The target here is EexN family lipoprotein from Flavobacteriales, possibly one domain of it, and the binder is a 69-residue minibinder that meets it with two helices. Everything below, structures and outcomes alike, comes from computation; nothing has been measured at the bench.

Target sequence: MKFKLFSIFALAIFATSSCSDPDAWDDEKKQVLIDKCDTEIYDCDCYVKTTVEAFPKAQDYNKTLENESANADAVEAYYQKLDGCMTE
Starting binder sequence: SISKEEYKDLHRLTMTIVFDNIRNAARILRQALGPEGEEQAQQIVDAYYAILKSIADDIDAYLKELLHQ

Computed backbone of the complex, before any changes:
Amino acid sequence: MKFKLFSIFALAIFATSSCSDPDAWDDEKKQVLIDKCDTEIYDCDCYVKTTVEAFPKAQDYNKTLENESANADAVEAYYQKLDGCMTE
Amino acid sequence: SISKEEYKDLHRLTMTIVFDNIRNAARILRQALGPEGEEQAQQIVDAYYAILKSIADDIDAYLKELLHQ
């Protein structure tokens, strides 16, 4: 009887942990941005903030950068904003 | 060696060249192929971008080597 209650709670916790909003910038998606950031060239806090401001929906970031040549104007505008994050 | 300011200037120049060429290629191909050829135009633009991006990445790697000398 006690093992059945633990199984129910574990499933509920696991199920809520598995739900993600493809539009939201959660901590996992922000960590991916941090990992991409070249710390030698950029202030990585600026890099993340600038990315989230340029693409308020994380799904739009992924879609836009998946095909950079098809989205050249948006991609260039984004890279120009990132230039403002380069350190001295 | 180069300074970080020179690296930034050359990086920005490289990226400007890449995207100016992509926009020009897209404009020329779409004018030549019309609406019926949009998919073909995009495929050729994608091929141009792949070449330019590879060159830009190599340039950037070399500039970083010069930065660290």

The target offers a helical stretch from Glu68 to Asp83, flanked by a loop around Asp38 to Ile41 and a tail from Met86 to Glu88. It is an acidic surface with greasy patches. On the binder's first helix, Lys4 and Lys8 reach the tail, with His11 packing on target Met86. Arg12 pairs with target Asp83, Met15 rests on Tyr79, Phe19 fills a pocket of Ala72, Val75, Glu76 and Tyr79, and Arg23 bridges Asp73 and Glu76. On the second helix, Gln42 packs on target Ala70, Asp46 and Tyr49 hydrogen-bond to Ser69 and Glu68, and Lys64 pairs with Asp38. This is the first running best.

The effect of p.Lys8Glu/p.Ile22Pro on binding is predicted to be strongly detrimental, so the running best stays. Lys8 had packed on target Met86 and hydrogen-bonded to the backbone of Thr87, while Ile22 only grazed Ser69 and Ala72. The model finds no reliable placement for the new pair. Proline's tendency to disrupt helices may contribute, but the two swaps cannot be separated here.

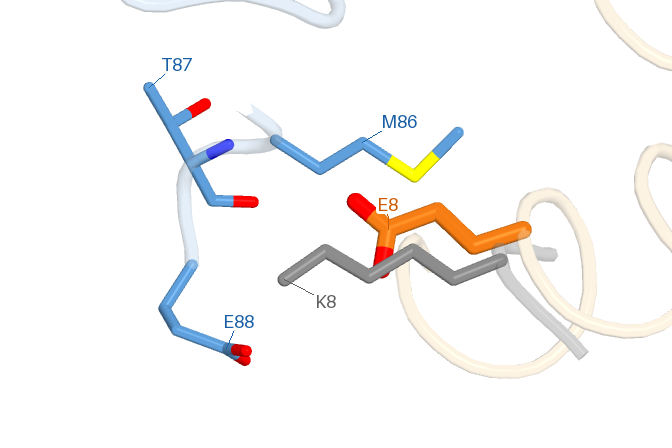
Binder p.Lys8Glu near target Met86, Thr87 and Glu88, with the old side chain in gray, the new one in orange and the target's residues in blue. Here and below, any dashes link polar atoms that lie close in one sampled model; some don't hold up in repeat predictions, and the text doesn't count them.

Predicted affinity class for p.Met15His/p.Phe19Leu: heavily compromised, and the swaps are dropped. His15 still packs on target Tyr79, as Met15 did. Leu19 keeps Ala72, Val75 and Glu76 but loses Tyr79, perhaps because it is smaller and not aromatic. Elsewhere, Ile22 gains packing on Ser69 and Lys4 loses its packing on Thr87. The pair shares the blame.

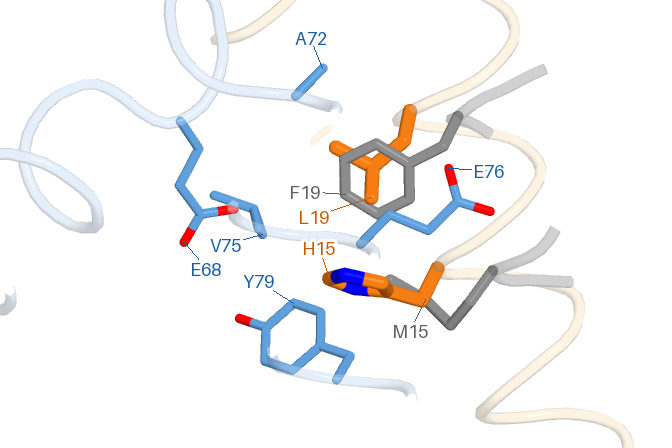
Binder p.Phe19Leu and p.Met15His beside target Glu68, Ala72, Val75, Glu76 and Tyr79.

Scored p.Gln42Val/p.Val45Thr. Predicted verdict: neutral, so the running best is kept. Val42 gives up Gln42's packing on target Ala70, and residue 45 merely brushes Ser69 before and after. Lys4 also loses its hydrogen bond to the backbone of Glu40 and its packing on Thr87, while Ile22 gains Ser69. The contacts alone would suggest a loss, and they do not explain the level result.

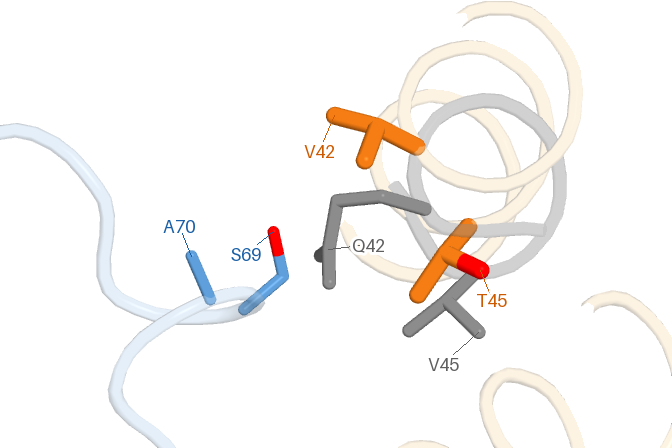
Binder p.Gln42Val and p.Val45Thr near target Ser69 and Ala70.

The interaction made by the p.Phe19Val/p.Gln42Val variant is predicted to lose much of its strength against the running best, which stands. Phe19 had filled the pocket formed by target Ala72, Val75, Glu76 and Tyr79; Gln42 had packed on Ala70. Neither replacement gets a trustworthy placement. Since p.Gln42Val was tolerated in its earlier pairing, the smaller, non-aromatic Val19 is the likelier culprit, though not a proven one.

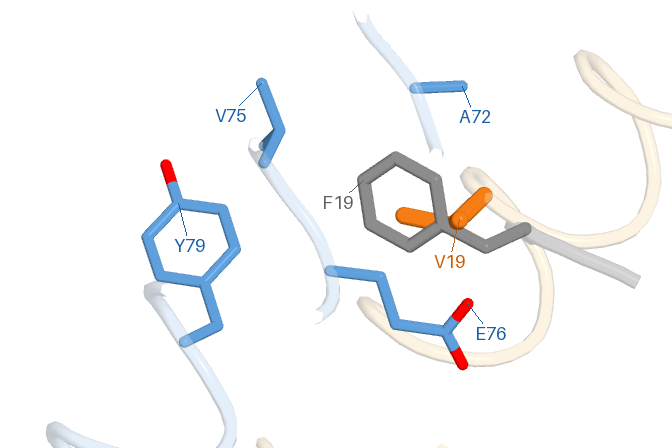
Binder p.Phe19Val beside target Ala72, Val75, Glu76 and Tyr79.

Provided p.Lys8Val/p.Ile22Met is present, the binder's hold on the target is predicted to loosen greatly, and this step is not carried forward. Val8 still packs on target Met86 but no longer hydrogen-bonds to the backbone of Thr87, since its side chain is nonpolar. Met22 packs on Ala72, where Ile22 made only slight contact. Lys4 loses its packing on Thr87. That extra contact from Met22 does not rescue the pair.

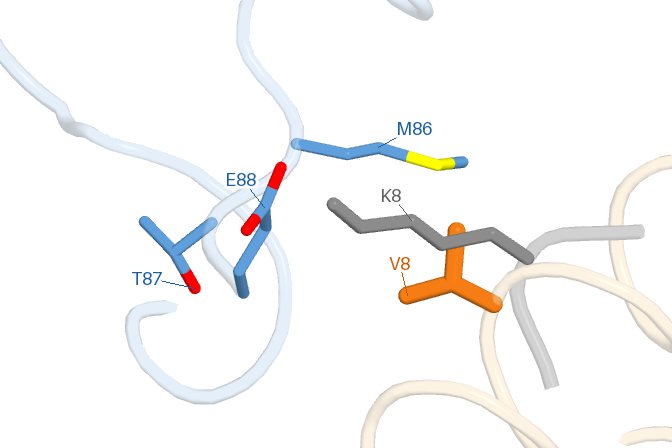
Binder p.Lys8Val near target Met86, Thr87 and Glu88.

p.Lys8Glu, now alone, likely disfavors complex formation, and the predicted drop is large; the running best is unchanged. Glu8 keeps the packing on target Met86 but loses the hydrogen bond to the backbone of Thr87. Reversing the charge on an acidic surface probably adds to the cost. So this swap is harmful in the model without any help from proline at 22.

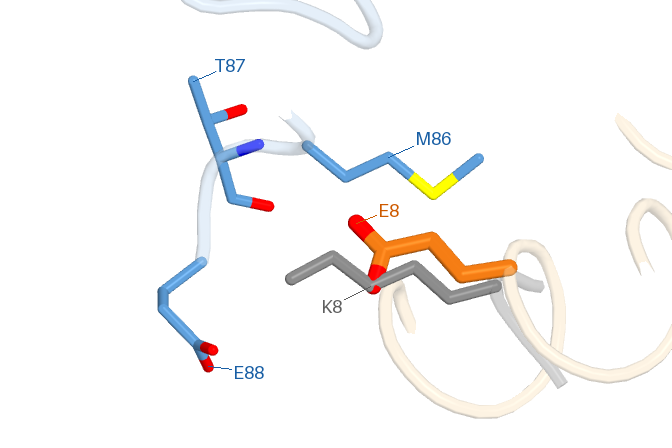
Binder p.Lys8Glu as a single swap, near target Met86, Thr87 and Glu88.

The effect of p.Lys53Ile on binding is predicted to be favorable, and the swap is carried forward into a new running best. Lys53, on the second helix, had only skimmed target Glu68. Ile53 packs instead on target Phe3, a plausible match of two nonpolar side chains, while Lys4 loses its packing on Thr87. One caution: the target's opening residues resemble a lipoprotein signal peptide, which is normally removed from the mature protein.

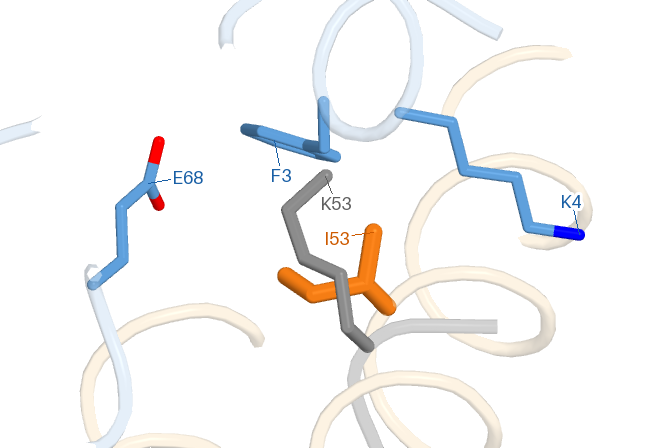
Binder p.Lys53Ile near target Phe3, Lys4 and Glu68.

Predicted affinity class for p.Met15Arg/p.Ala47Gly: improved, and both swaps join the running best. Met15 had packed on target Phe3 and Tyr79. Arg15 keeps Tyr79, adds a hydrogen bond to that residue's backbone, and forms a salt bridge with Asp83, a natural use of positive charge. Residue 47 touches nothing on the target in either form. Lys4 loses its packing on Glu88, and Asp20 no longer sits close to like-charged Glu76. Arg15 has the visible contacts, but the pair earned the result together.

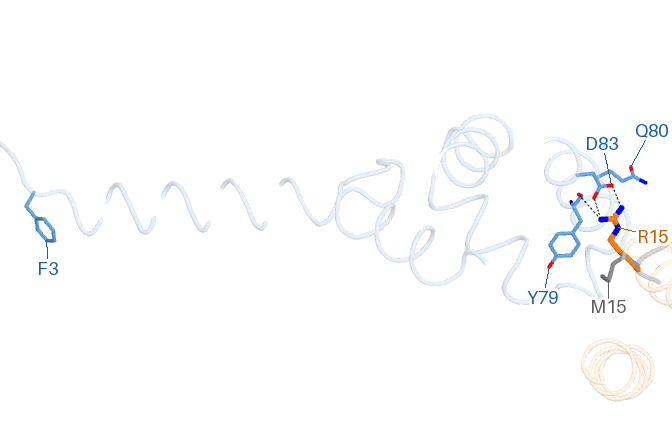
Binder p.Met15Arg near target Phe3, Tyr79, Gln80 and Asp83.

Scored p.Thr14Val/p.Gln40Glu. Predicted verdict: gain, and both swaps are carried forward. Neither position has a steady contact with the target before or after, so the interface offers no explanation. An effect within the binder itself is possible, but nothing here shows it, nor which swap matters.

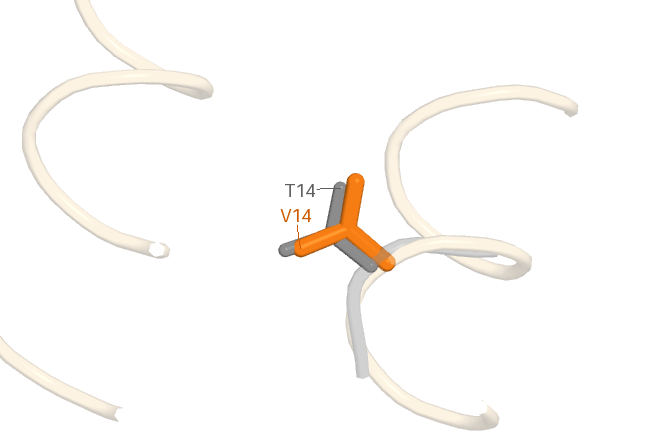
Binder p.Thr14Val on the first helix, with no target residue close enough to be drawn.

The interaction made by the p.Tyr49Val/p.Lys64Ile variant is predicted to lose a great deal of strength against the running best, which stays. Val49 keeps packing on target Ser69 but gives up Tyr49's hydrogen bond and packing at Glu68. In the running best, Lys64 bridges Asp38 and Glu40 and packs on Glu40 and Ile41; Ile64, lacking charge, retains only Ile41. Gln42 also loses Ala70. New contacts from Lys4 to Thr87, Arg12 to Asp83 and Ile22 to Ser69 do not compensate.

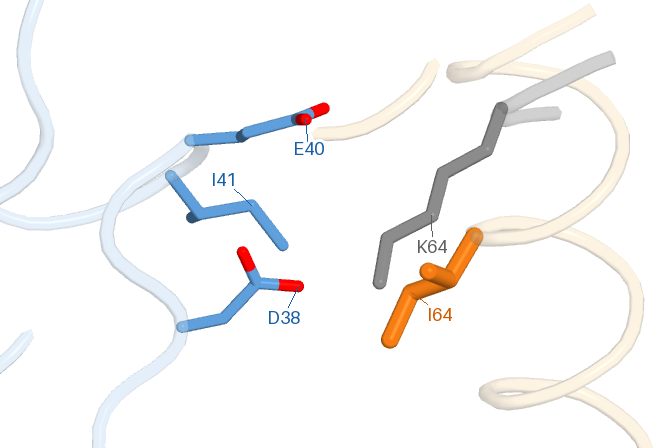
Binder p.Lys64Ile near target Asp38, Glu40 and Ile41.

Provided p.Lys4Pro/p.Lys64Pro is present, the binder's hold on the target is predicted to loosen severely, and the running best remains. Lys4 had hydrogen-bonded to Thr87, including its backbone, and packed on Glu88; Pro4 just grazes Glu88. Pro64 has no steady contact at all, and Tyr7 loses Ile41. Both swaps remove a positive charge facing acidic residues, which probably hurts, but their shares are unknown.

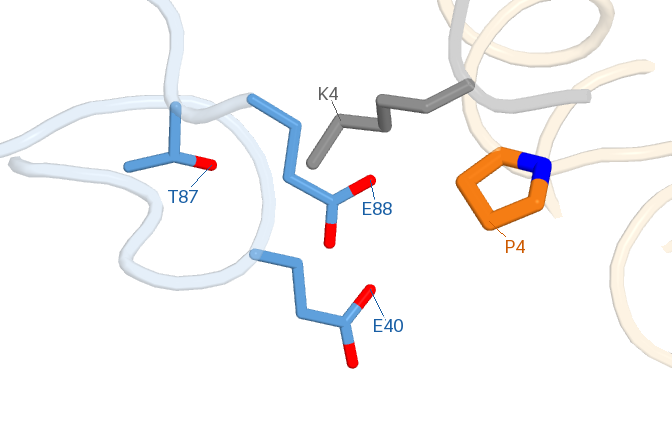
Binder p.Lys4Pro near target Glu40, Thr87 and Glu88.

p.Arg12Tyr likely disfavors complex formation, a plain predicted loss, and is left behind. Arg12 packs on target Asp83, while Tyr12 hardly meets it. Tyrosine is aromatic but uncharged, so it probably suits this acidic neighbor less well.

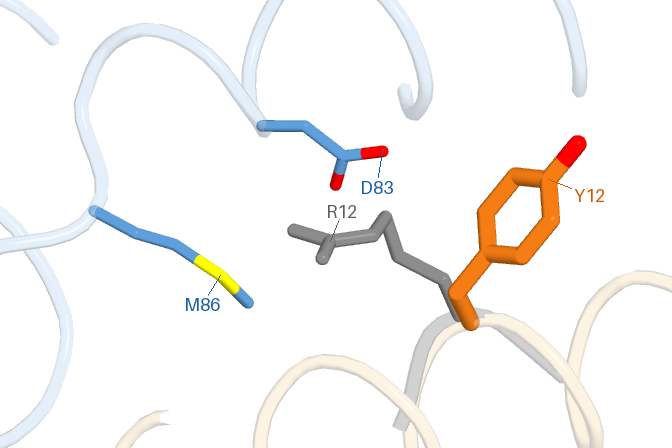
Binder p.Arg12Tyr near target Asp83 and Met86.

The effect of p.Arg15Met on binding is predicted to be detrimental, and the running best keeps its arginine. Met15 still packs on target Tyr79 but loses the hydrogen bond to its backbone, the packing on Gln80 and the salt bridge with Asp83. Arg12 picks up a salt bridge with Asp83, yet this does not make up the difference; Asp20 also returns to the vicinity of like-charged Glu76. With Gly47 unchanged, this step isolates a benefit from Arg15 in this background.

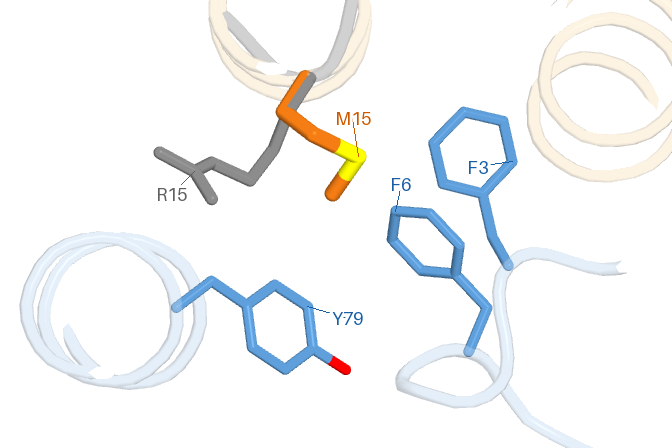
Binder p.Arg15Met, with the old binder laid onto the new pose, near target Phe3, Phe6 and Tyr79.

Predicted affinity class for p.Lys64Asn: compromised, and the swap is discarded. Asn64 has no steady target contact, whereas Lys64 bridges Asp38 and Glu40 and packs on Glu40 and Ile41. Asparagine is polar but neutral, so it cannot replace those charge pairs. Asp60 also moves away from like-charged Asp38, a relief that evidently does not offset the loss.

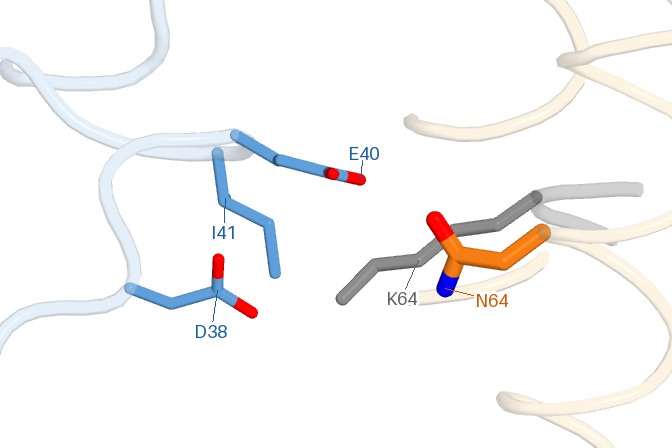
Binder p.Lys64Asn near target Asp38, Glu40 and Ile41.

Scored p.Arg12Glu/p.Asp60Glu. Predicted verdict: a large loss, and the running best holds. Glu12 still packs on target Asp83, but now acid faces acid, a likely source of repulsion. Glu60 leaves the neighborhood of Asp38, where Asp60 had been an unfavorable like charge. The net result is poor, though the pair does not divide the blame.

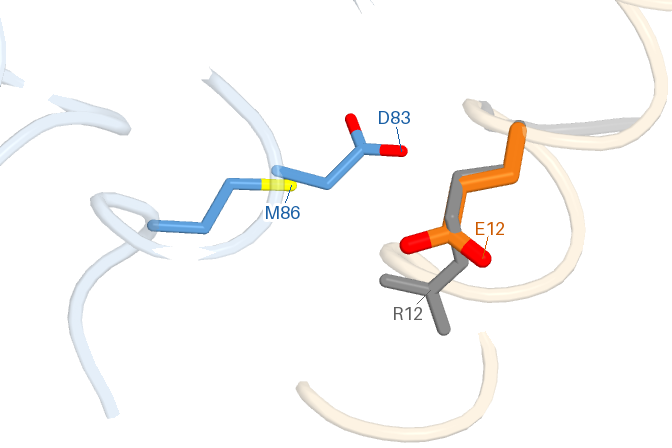
Binder p.Arg12Glu near target Asp83 and Met86.

The interaction made by the p.Gln42Phe/p.His68Gln variant is predicted to keep roughly the strength of the running best, which is retained. Phe42 packs on target Ala70 just as Gln42 does, and residue 68 only skims Glu40 in either form. Little changes at the interface, in keeping with the level outcome.

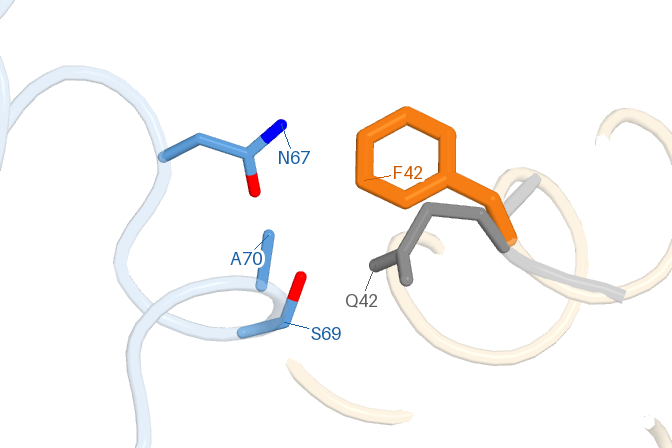
Binder p.Gln42Phe near target Asn67, Ser69 and Ala70.

The overall best is therefore the design carrying p.Thr14Val/p.Met15Arg/p.Gln40Glu/p.Ala47Gly/p.Lys53Ile, predicted to be far better than the start.

Final binder sequence: SISKEEYKDLHRLVRTIVFDNIRNAARILRQALGPEGEEEAQQIVDGYYAILISIADDIDAYLKELLHQ

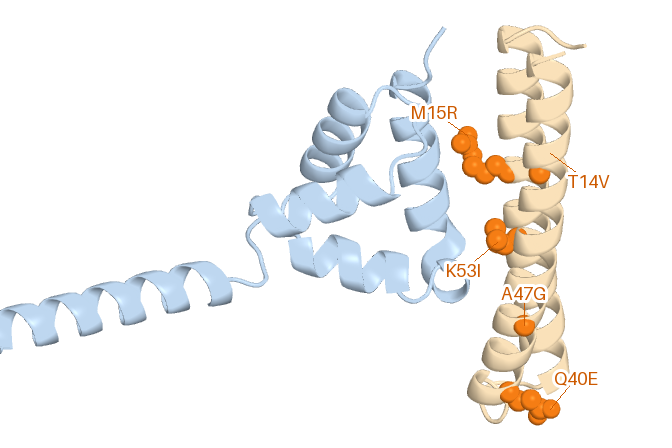
The whole final complex, with the target in pale blue, the binder in pale orange and the side chains that differ from the start as orange spheres.

What this target wants, as far as the predictions go, is positive charge set against its acids and an aromatic group in its pocket. They favor lysine at binder position 8, where glutamate alone is costly and valine fails in a pair, and lysine at 64, where asparagine alone loses and isoleucine and proline fail in pairs. They favor arginine at 15, reaching target Tyr79 and Asp83, and at 12, beside Asp83; acid at 12 looks especially risky, though it was tried only with a second swap.

Phenylalanine at 19 appears to suit the pocket around Ala72, Val75 and Tyr79. Both smaller replacements did badly, but always in company. Lys4 and Tyr49 also look worth keeping, on similarly shared evidence. Arg23 and Asp46 make sensible polar contacts that were never tested. Position 42 seems tolerant, since valine and phenylalanine each came out level in one pairing.

Isoleucine at 53 is favored, although its contact with target Phe3 is absent from the final interface, so the reason remains open. The gains involving positions 14, 40 and 47 are likewise unexplained by contacts. The predictions advise against trading the basic residues facing this surface for neutral or acidic ones, and against assuming that a new contact elsewhere will repay a lost one.